# Minibinder substitutions at a FabZ interface

The target is bacterial 3-hydroxyacyl-[acyl-carrier-protein] dehydratase FabZ: MTTTTLDIHQILKLLPHRYPFLLVDRVLDMEKGKRITALKNVTMNEPFFNGHFPHRPVMPGVLMLEAMAQAAALLSFHSLDIVPDDNTVYYFAAIDGARFKRPVEPGDQLTLEVEIERMKAGISKFKGRALVGSELACEATLMCAMRQIN

The starting design is a 93-residue minibinder: ETIEEQIERVYKAMYGDDAEVEVTELPDGSFKVVATTIEDGERKVEVSVYPKFKSAAEAAALAEEYSNKGYEVTLMAAIDSKGDTYFLVRWRN

Backbone model:
């Protein structure tokens, strides 16, 4: 019954990304070892609309995938009880089966739903979806790696 | 860790640790990947060819373009021995 939520202050302690590359505004719910629901508000002031496109602002599909990868990172840290430090690197190694179902524009709120398919020390595998309301905007399988550097 | 070893590690995550994965760099710089797996007691062989790109933006745009056309797209990132990052993209029906 208890919902695990994270505000932006808590997210900043877990993810190294900063403006303009941090793409998770809030965690709405998280279940250890299973899934995360997070959100990204897409506004007219997003820097990625600069040049994309002058007459029609559309969120790049690759940034939807990156947002899902950042949600996957939060789920991983929470699930493994890891507090990352300056030597913790988390990155996507592969994206498989990506599908983009509708454009994402200013005024949309992306709901990022990520669930664990396989969690392992080398590469973890996730099923990710990005939605606007009830409409699927993006889905993919994400394979993400975590490395501890000295 | 070579690009080939990085690709192998991704494929074992995709198909399981029991997968046999052979990675060959082709003369044009692309990578051929032959994956052999056991699925429901049956031996399956998958052959894929991944063009290589230096530009993240180019690779991502191509992946999105072909995904929008209905292709199944796989994108991988790999780092060579000099620390340069490359992007490997496959699309198929």
């Amino acid at each position: 019954m208890t919902t695990t939520t994270l505000d932006i202050h808590q997210i900043l302690k877990l993810l190294p990304h900063r403006y303009p590359f941090l793409l998770v505004d809030r965690v709405l719910d998280m279940e250890k070892g299973k899934r995360i629901t997070a959100l990204k508000n897409v506004t007219m002031n997003e820097p990625f609309f600069n040049g994309h496109f002058p007459h029609r602002p559309v969120m790049p599909g690759v940034l939807m995938l990156e947002a899902m990868a950042q949600a996957a990172a939060l789920l991983s840290f929470h699930s493994l009880d890891i507090v990352p430090d300056d030597n913790t690197v988390y990155y996507f190694a592969a994206i498989d089966g990506a599908r983009f179902k509708r454009p994402v524009e200013p005024g949309d709120q992306l709901t990022l739903e990520v669930e664990i398919e396989r969690m392992k020390a080398g590469i973890s595998k996730f099923k990710g979806r990005a939605l606007v309301g009830s409409e699927l905007a993006c889905e993919a399988t994400l394979m993400c790696a975590m490395r501890q550097i000295n | 860790e070579t690009i080939e070893e990085q690709i192998e590690r991704v494929y074992k995550a995709m198909y399981g640790d029991d997968a046999e994965v052979e990675v060959t760099e082709l003369p044009d710089g692309s990578f051929k990947v032959v994956a052999t797996t056991i699925e429901d007691g049956e031996r399956k062989v998958e052959v894929s060819v991944y063009p290589k790109f230096k530009s993240a933006a180019e690779a991502a745009a191509l992946a999105e373009e072909y995904s929008n056309k209905g292709y199944e797209v796989t994108l991988m990132a790999a780092i060579d021995s000099k620390g340069d990052t490359y992007f490997l993209v496959r699309w198929r029906n």

Binder strand 4 pairs with a FabZ strand through backbone hydrogen bonds to target A93, I95 and G97. Binder helix 1 lies against target A93, A94, I123 and M143, while helix 2 meets target G61, V62, A98 and F100.

All structures and outcomes here are computed rather than measured, with changes in binding reflecting how a prediction model rates each interface. Each candidate is built on and compared with the baseline, the best design so far. Residues belong to the binder unless marked as target or FabZ.

## 1. A13E

A13E, in helix 1, leaves computed binding about the same. Alanine touches target I123. Glutamate keeps that contact, reaches target M143 and forms salt bridges with target R118 and K120. The cost of taking charged groups out of water may cancel their benefit. The baseline keeps A13.

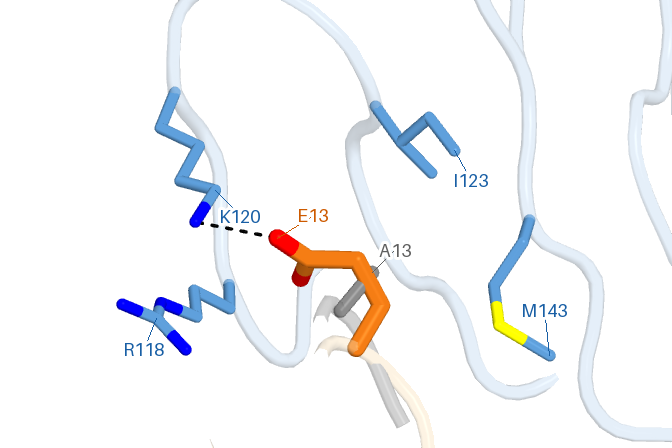
A13E beside target R118, K120, I123 and M143, with the old side chain gray, the new one orange and target residues blue. Dashes in these pictures mark polar contacts in a single prediction; only those that persist from model to model count as bonds in the text.

## 2. A77Q

With A77Q, in strand 4, the modelled interface improves greatly. Alanine offers only a backbone hydrogen bond to target A93. Glutamine retains it, rests against target F92 and hydrogen-bonds to that residue's backbone, probably securing this end of the strand pairing. L75 also gains contact with target F92, and A13 with target M143. This candidate becomes the baseline.

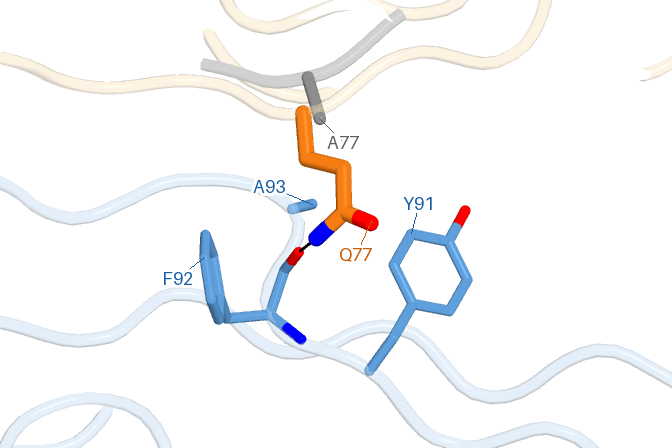
A77Q with target Y91, F92 and A93.

## 3. A60L/L75Y

A60L/L75Y, in helix 2 and strand 4 respectively, ranks lower and is dropped. Leucine at 60 touches target V62 as alanine does. Tyrosine at 75 stays paired with target I95 but loses leucine's contact with target F92, and Q77 loses its hold on the same residue. That disruption may explain the decline, though this candidate alone cannot separate the substitutions.

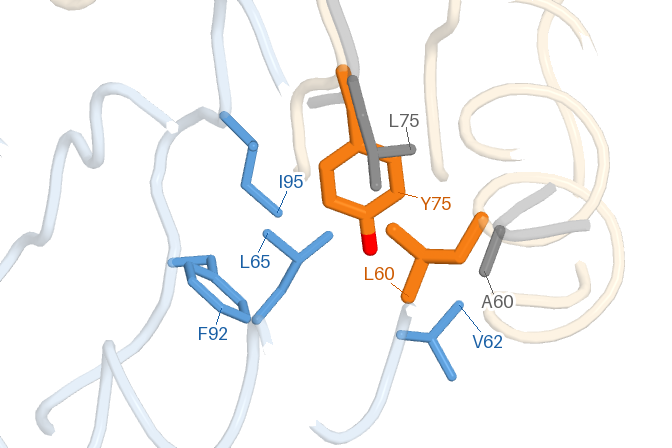
A60L/L75Y among target V62, L65, F92 and I95.

## 4. E64D

Computed binding goes down with E64D, in helix 2. Glutamate hydrogen-bonds to the backbone of target G61 and lies against target F100. Aspartate has the same charge but is one methylene shorter and only grazes both, suggesting that reach matters here. E64 stays.

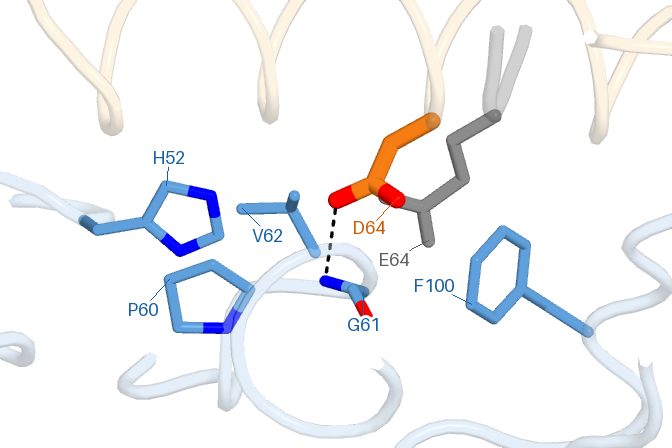
E64D near target H52, P60, G61, V62 and F100.

## 5. L75Y

L75Y alone ranks far lower, so the baseline keeps leucine. The tyrosine preserves contacts with target F92 and I95, yet Q77 again loses both its packing and its hydrogen bond with target F92. The larger ring appears to disturb its strand neighbour. The contacts do not explain why the decline is milder when A60L is also present.

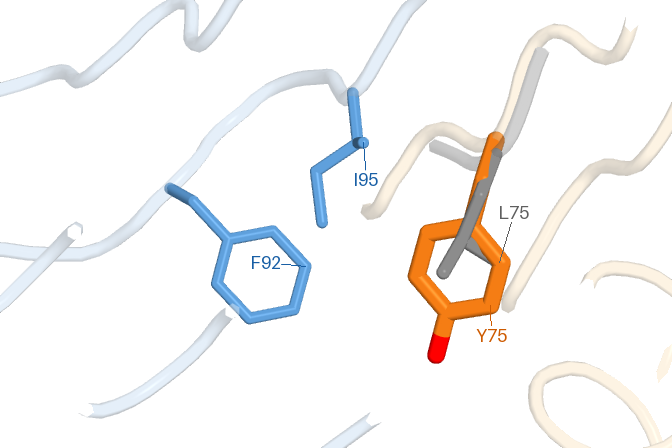
L75Y with target F92 and I95.

## 6. R9V/Q77A

R9V/Q77A is expected to hurt and is not carried forward. In helix 1, valine still touches target I123 and removes a positive charge near target R147, though A13 loses contact with target I123. Alanine at 77 gives up both interactions with target F92. Given candidate 2, this reversal is the likely cause, while the effect of R9V alone is unknown.

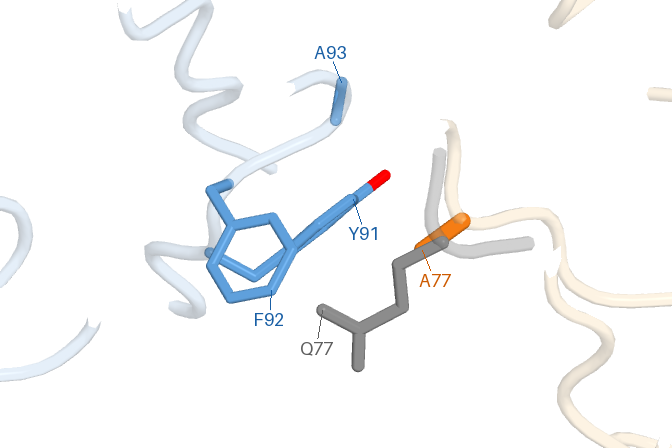
Q77A beside target Y91, F92 and A93.

## 7. A13W

The modelled interface deteriorates sharply with A13W. Alanine sits against target I123 and M143, whereas tryptophan meets target R118, K120 and I123 and loses the methionine contact. Since flexible glutamate is tolerated here, the trouble may be the rigid bulk of the indole ring. A13 remains.

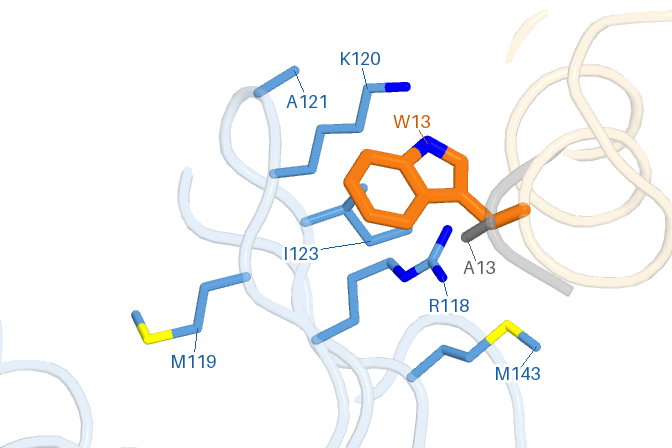
A13W among target R118, K120, I123 and M143.

## 8. I79L

I79L, in strand 4, ranks about level with the baseline, which stays as it is. Both side chains only brush target R147, so moving a methyl branch at this edge of the interface probably matters little.

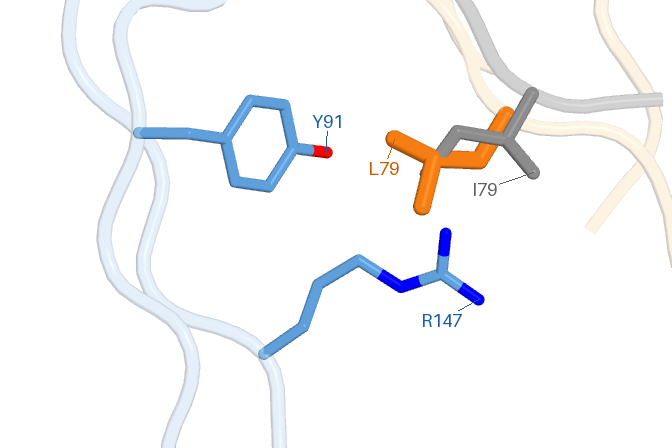
I79L near target Y91 and R147.

## 9. S67Q/M76L

Computed binding goes down with S67Q/M76L, and neither substitution is kept. In helix 2, glutamine preserves serine's hydrogen bond to the backbone of target A98 and adds contact with target F100. In strand 4, leucine touches target A94 as methionine does. Elsewhere, E64 loses target F100 and A13 loses target M143. These losses may outweigh the gain, but cannot be assigned to either substitution.

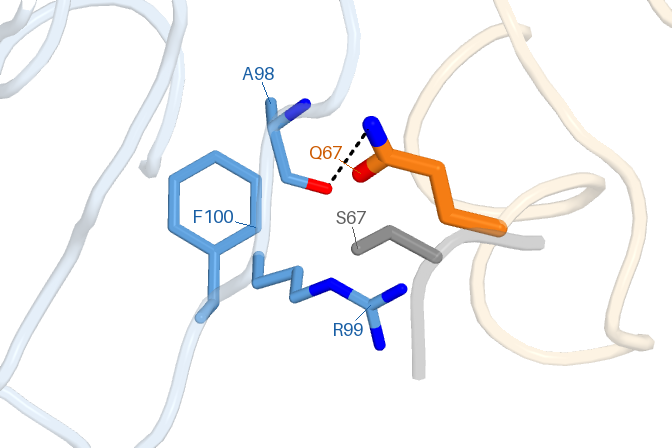
S67Q with target A98, R99 and F100.

## 10. S67L

S67L ranks higher and becomes the baseline. Leucine trades serine's hydrogen bond for packing against target A98, R99 and F100, suggesting that this patch rewards nonpolar coverage. The pose also adjusts: E64 gains contact with target P60 and a hydrogen bond to the backbone of target V62. Meanwhile A13 loses target M143, A60 loses target V62, and D17 loses its salt bridge to target K120.

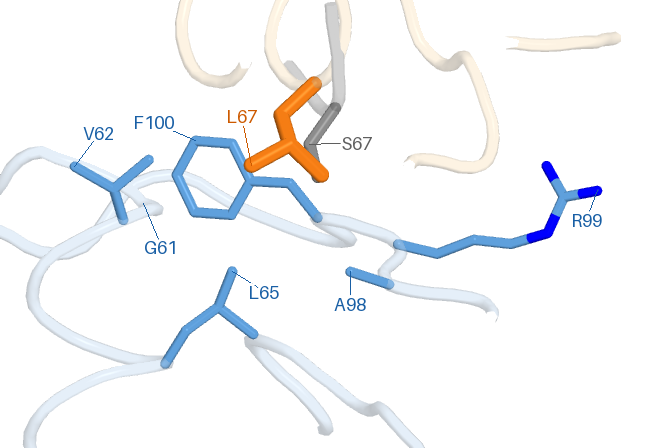
S67L, with the old binder laid onto the new pose, near target G61, V62, L65, A98, R99 and F100.

## 11. V10M/F87Y

With V10M/F87Y, the modelled interface deteriorates. In helix 1, valine nestles against target A93, A94 and M143, while the longer methionine keeps only the first of these. In strand 5, phenylalanine touches target F92, but tyrosine makes no lasting contact. Either loss of nonpolar packing could be responsible, and the pair is set aside.

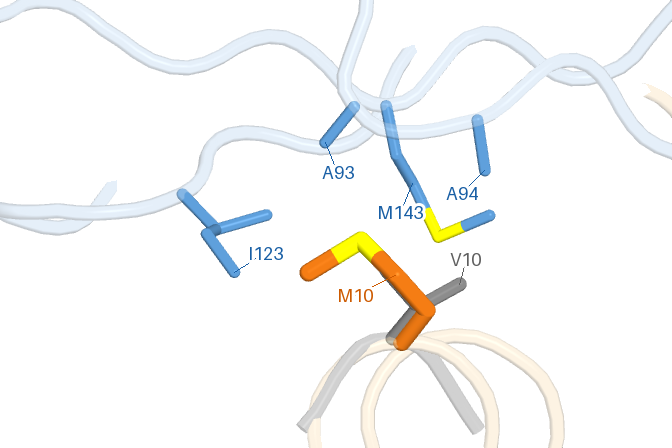
V10M among target A93, A94, I123 and M143.

## 12. Q77V

Q77V is expected to hurt, so Q77 stays. The backbone hydrogen bond to target A93 survives, but both interactions with target F92 disappear. Like alanine, valine has no side-chain amide to offer and seems too short to reach.

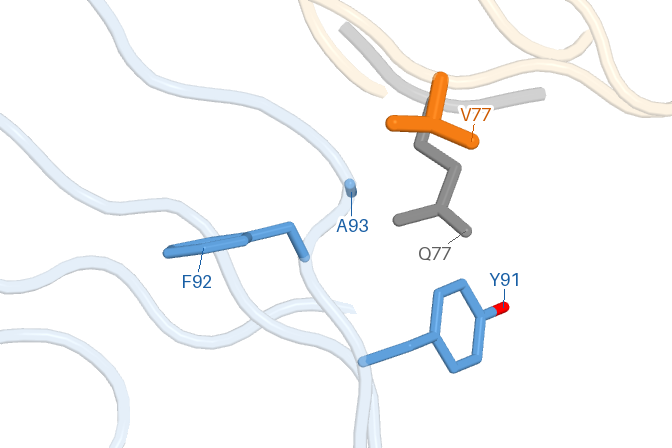
Q77V with target Y91, F92 and A93.

## 13. E72D/Q77R

E72D/Q77R, both in strand 4, ranks lower and is dropped. Aspartate still touches target G97 and R99, but exchanges glutamate's salt bridge with the arginine for a hydrogen bond to the glycine backbone. R77 stays paired with target A93 and leans on target Y91, giving up glutamine's interactions with target F92. L75 shifts its packing from target I95 to target F92, and D17 regains its salt bridge to target K120. The decline fits the other replacements of Q77, although E72D may contribute.

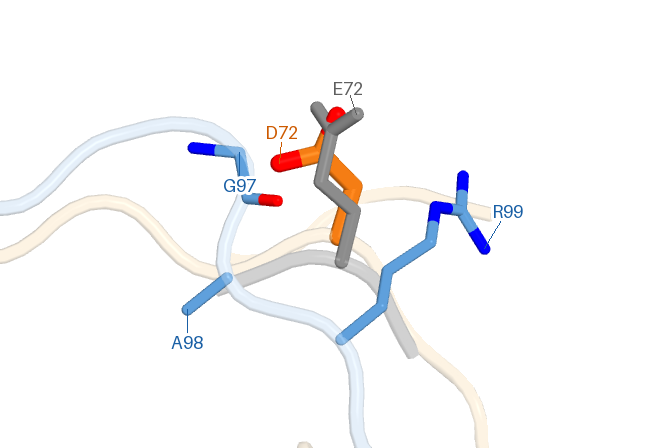
E72D beside target G97, A98 and R99.

## 14. Y71L

Computed binding is essentially unchanged by Y71L. This loop position only skims target A98 and R99 with either side chain, so the aromatic ring seems to add little to the interface. The baseline keeps Y71.

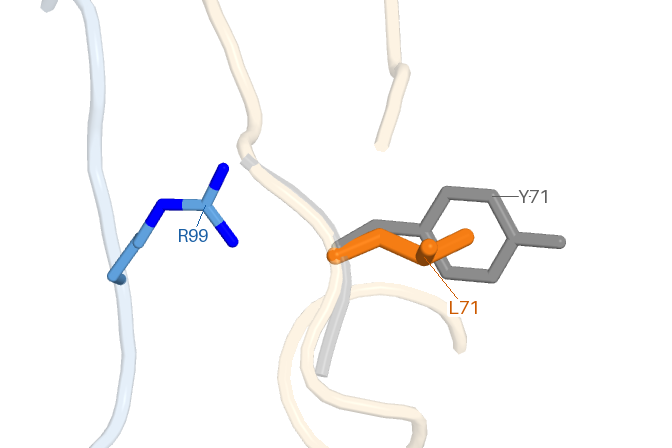
Y71L near target R99.

## 15. V73F

V73F, in strand 4, sends computed binding steeply down. Valine makes backbone hydrogen bonds with target G97 and A98. Phenylalanine keeps only the first and presses its ring against target L65 and A98, while E64 loses its contacts with target P60, G61 and V62. The ring may wedge helix 2 away from FabZ. New contacts elsewhere, including a salt bridge from binder R92 to target D96, do not compensate, and V73 stays.

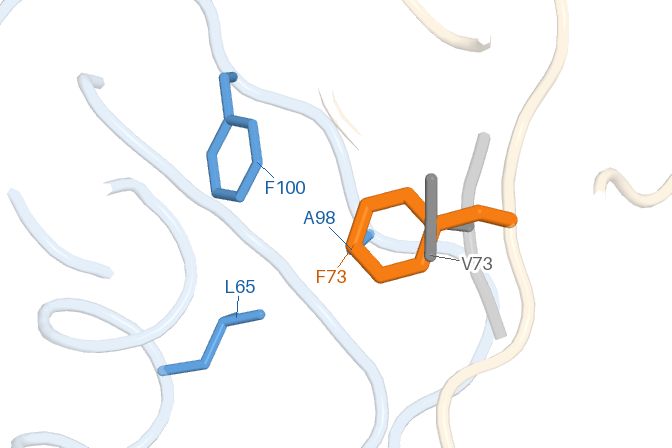
V73F among target L65, A98 and F100.

## 16. A56W/E64D

The modelled interface improves with A56W/E64D, and both helix 2 substitutions enter the baseline. Alanine at 56 has no consistent contact with FabZ, whereas tryptophan reaches the aromatic target F92. Aspartate keeps the contact with target P60 and the hydrogen bond to target G61, but loses the one to target V62. L67 gains contact with target G61. Because E64D alone ranks lower on an earlier baseline, W56 is the likelier source of the gain, though it is not tested alone.

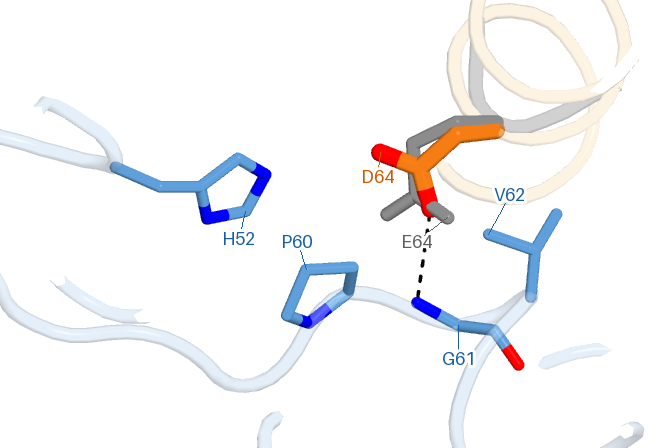
E64D with target H52, P60, G61 and V62.

## 17. D64A

D64A ranks far lower and is not kept. Alanine loses the contact with target P60 and the hydrogen bond to the backbone of target G61, and merely grazes target V62. L67 also loses target G61, N68 loses target F100, and Q77 no longer rests against target F92. Such widespread losses suggest that the carboxylate helps seat the binder as a whole.

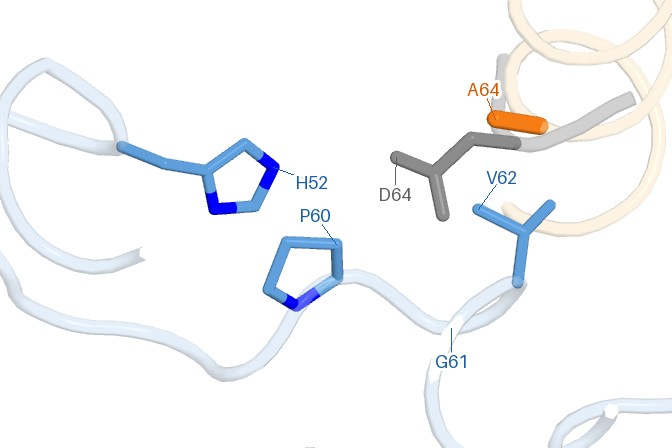
D64A near target H52, P60, G61 and V62.

## The final design and what FabZ favors

The best design is candidate 16, which carries A56W/E64D/S67L/A77Q, ranks far higher than the start and has a confidently predicted interface: ETIEEQIERVYKAMYGDDAEVEVTELPDGSFKVVATTIEDGERKVEVSVYPKFKSWAEAAALADEYLNKGYEVTLMQAIDSKGDTYFLVRWRN

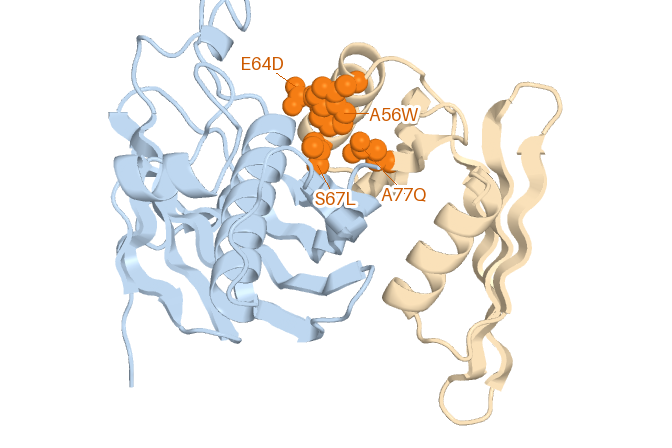
The final complex, with FabZ pale blue, the binder pale orange and side chains that differ from the start as orange spheres.

The predictions favor a binder that pairs V73, L75 and Q77 with the FabZ strand running from A93 to A98. Glutamine suits position 77, where it both touches target F92 and hydrogen-bonds to its backbone. Candidates with alanine, valine or arginine there rank lower. Positions 73 and 75 favor their aliphatic side chains, as the aromatic rings tried appear to disrupt hydrogen bonds nearby.

On helix 2, the predictions favor leucine at 67 against target A98, R99 and F100, and a side chain at 64 that can hydrogen-bond to the backbone of target G61. Glutamate does this, as does aspartate in the final design, while alanine is expected to hurt greatly. Tryptophan at 56, against target F92, probably helps.

On helix 1, the predictions favor avoiding a bulky ring at 13 and, less certainly, keeping valine at 10. Extra salt bridges from position 13 and leucine at the peripheral positions 71 and 79 bring no predicted gain.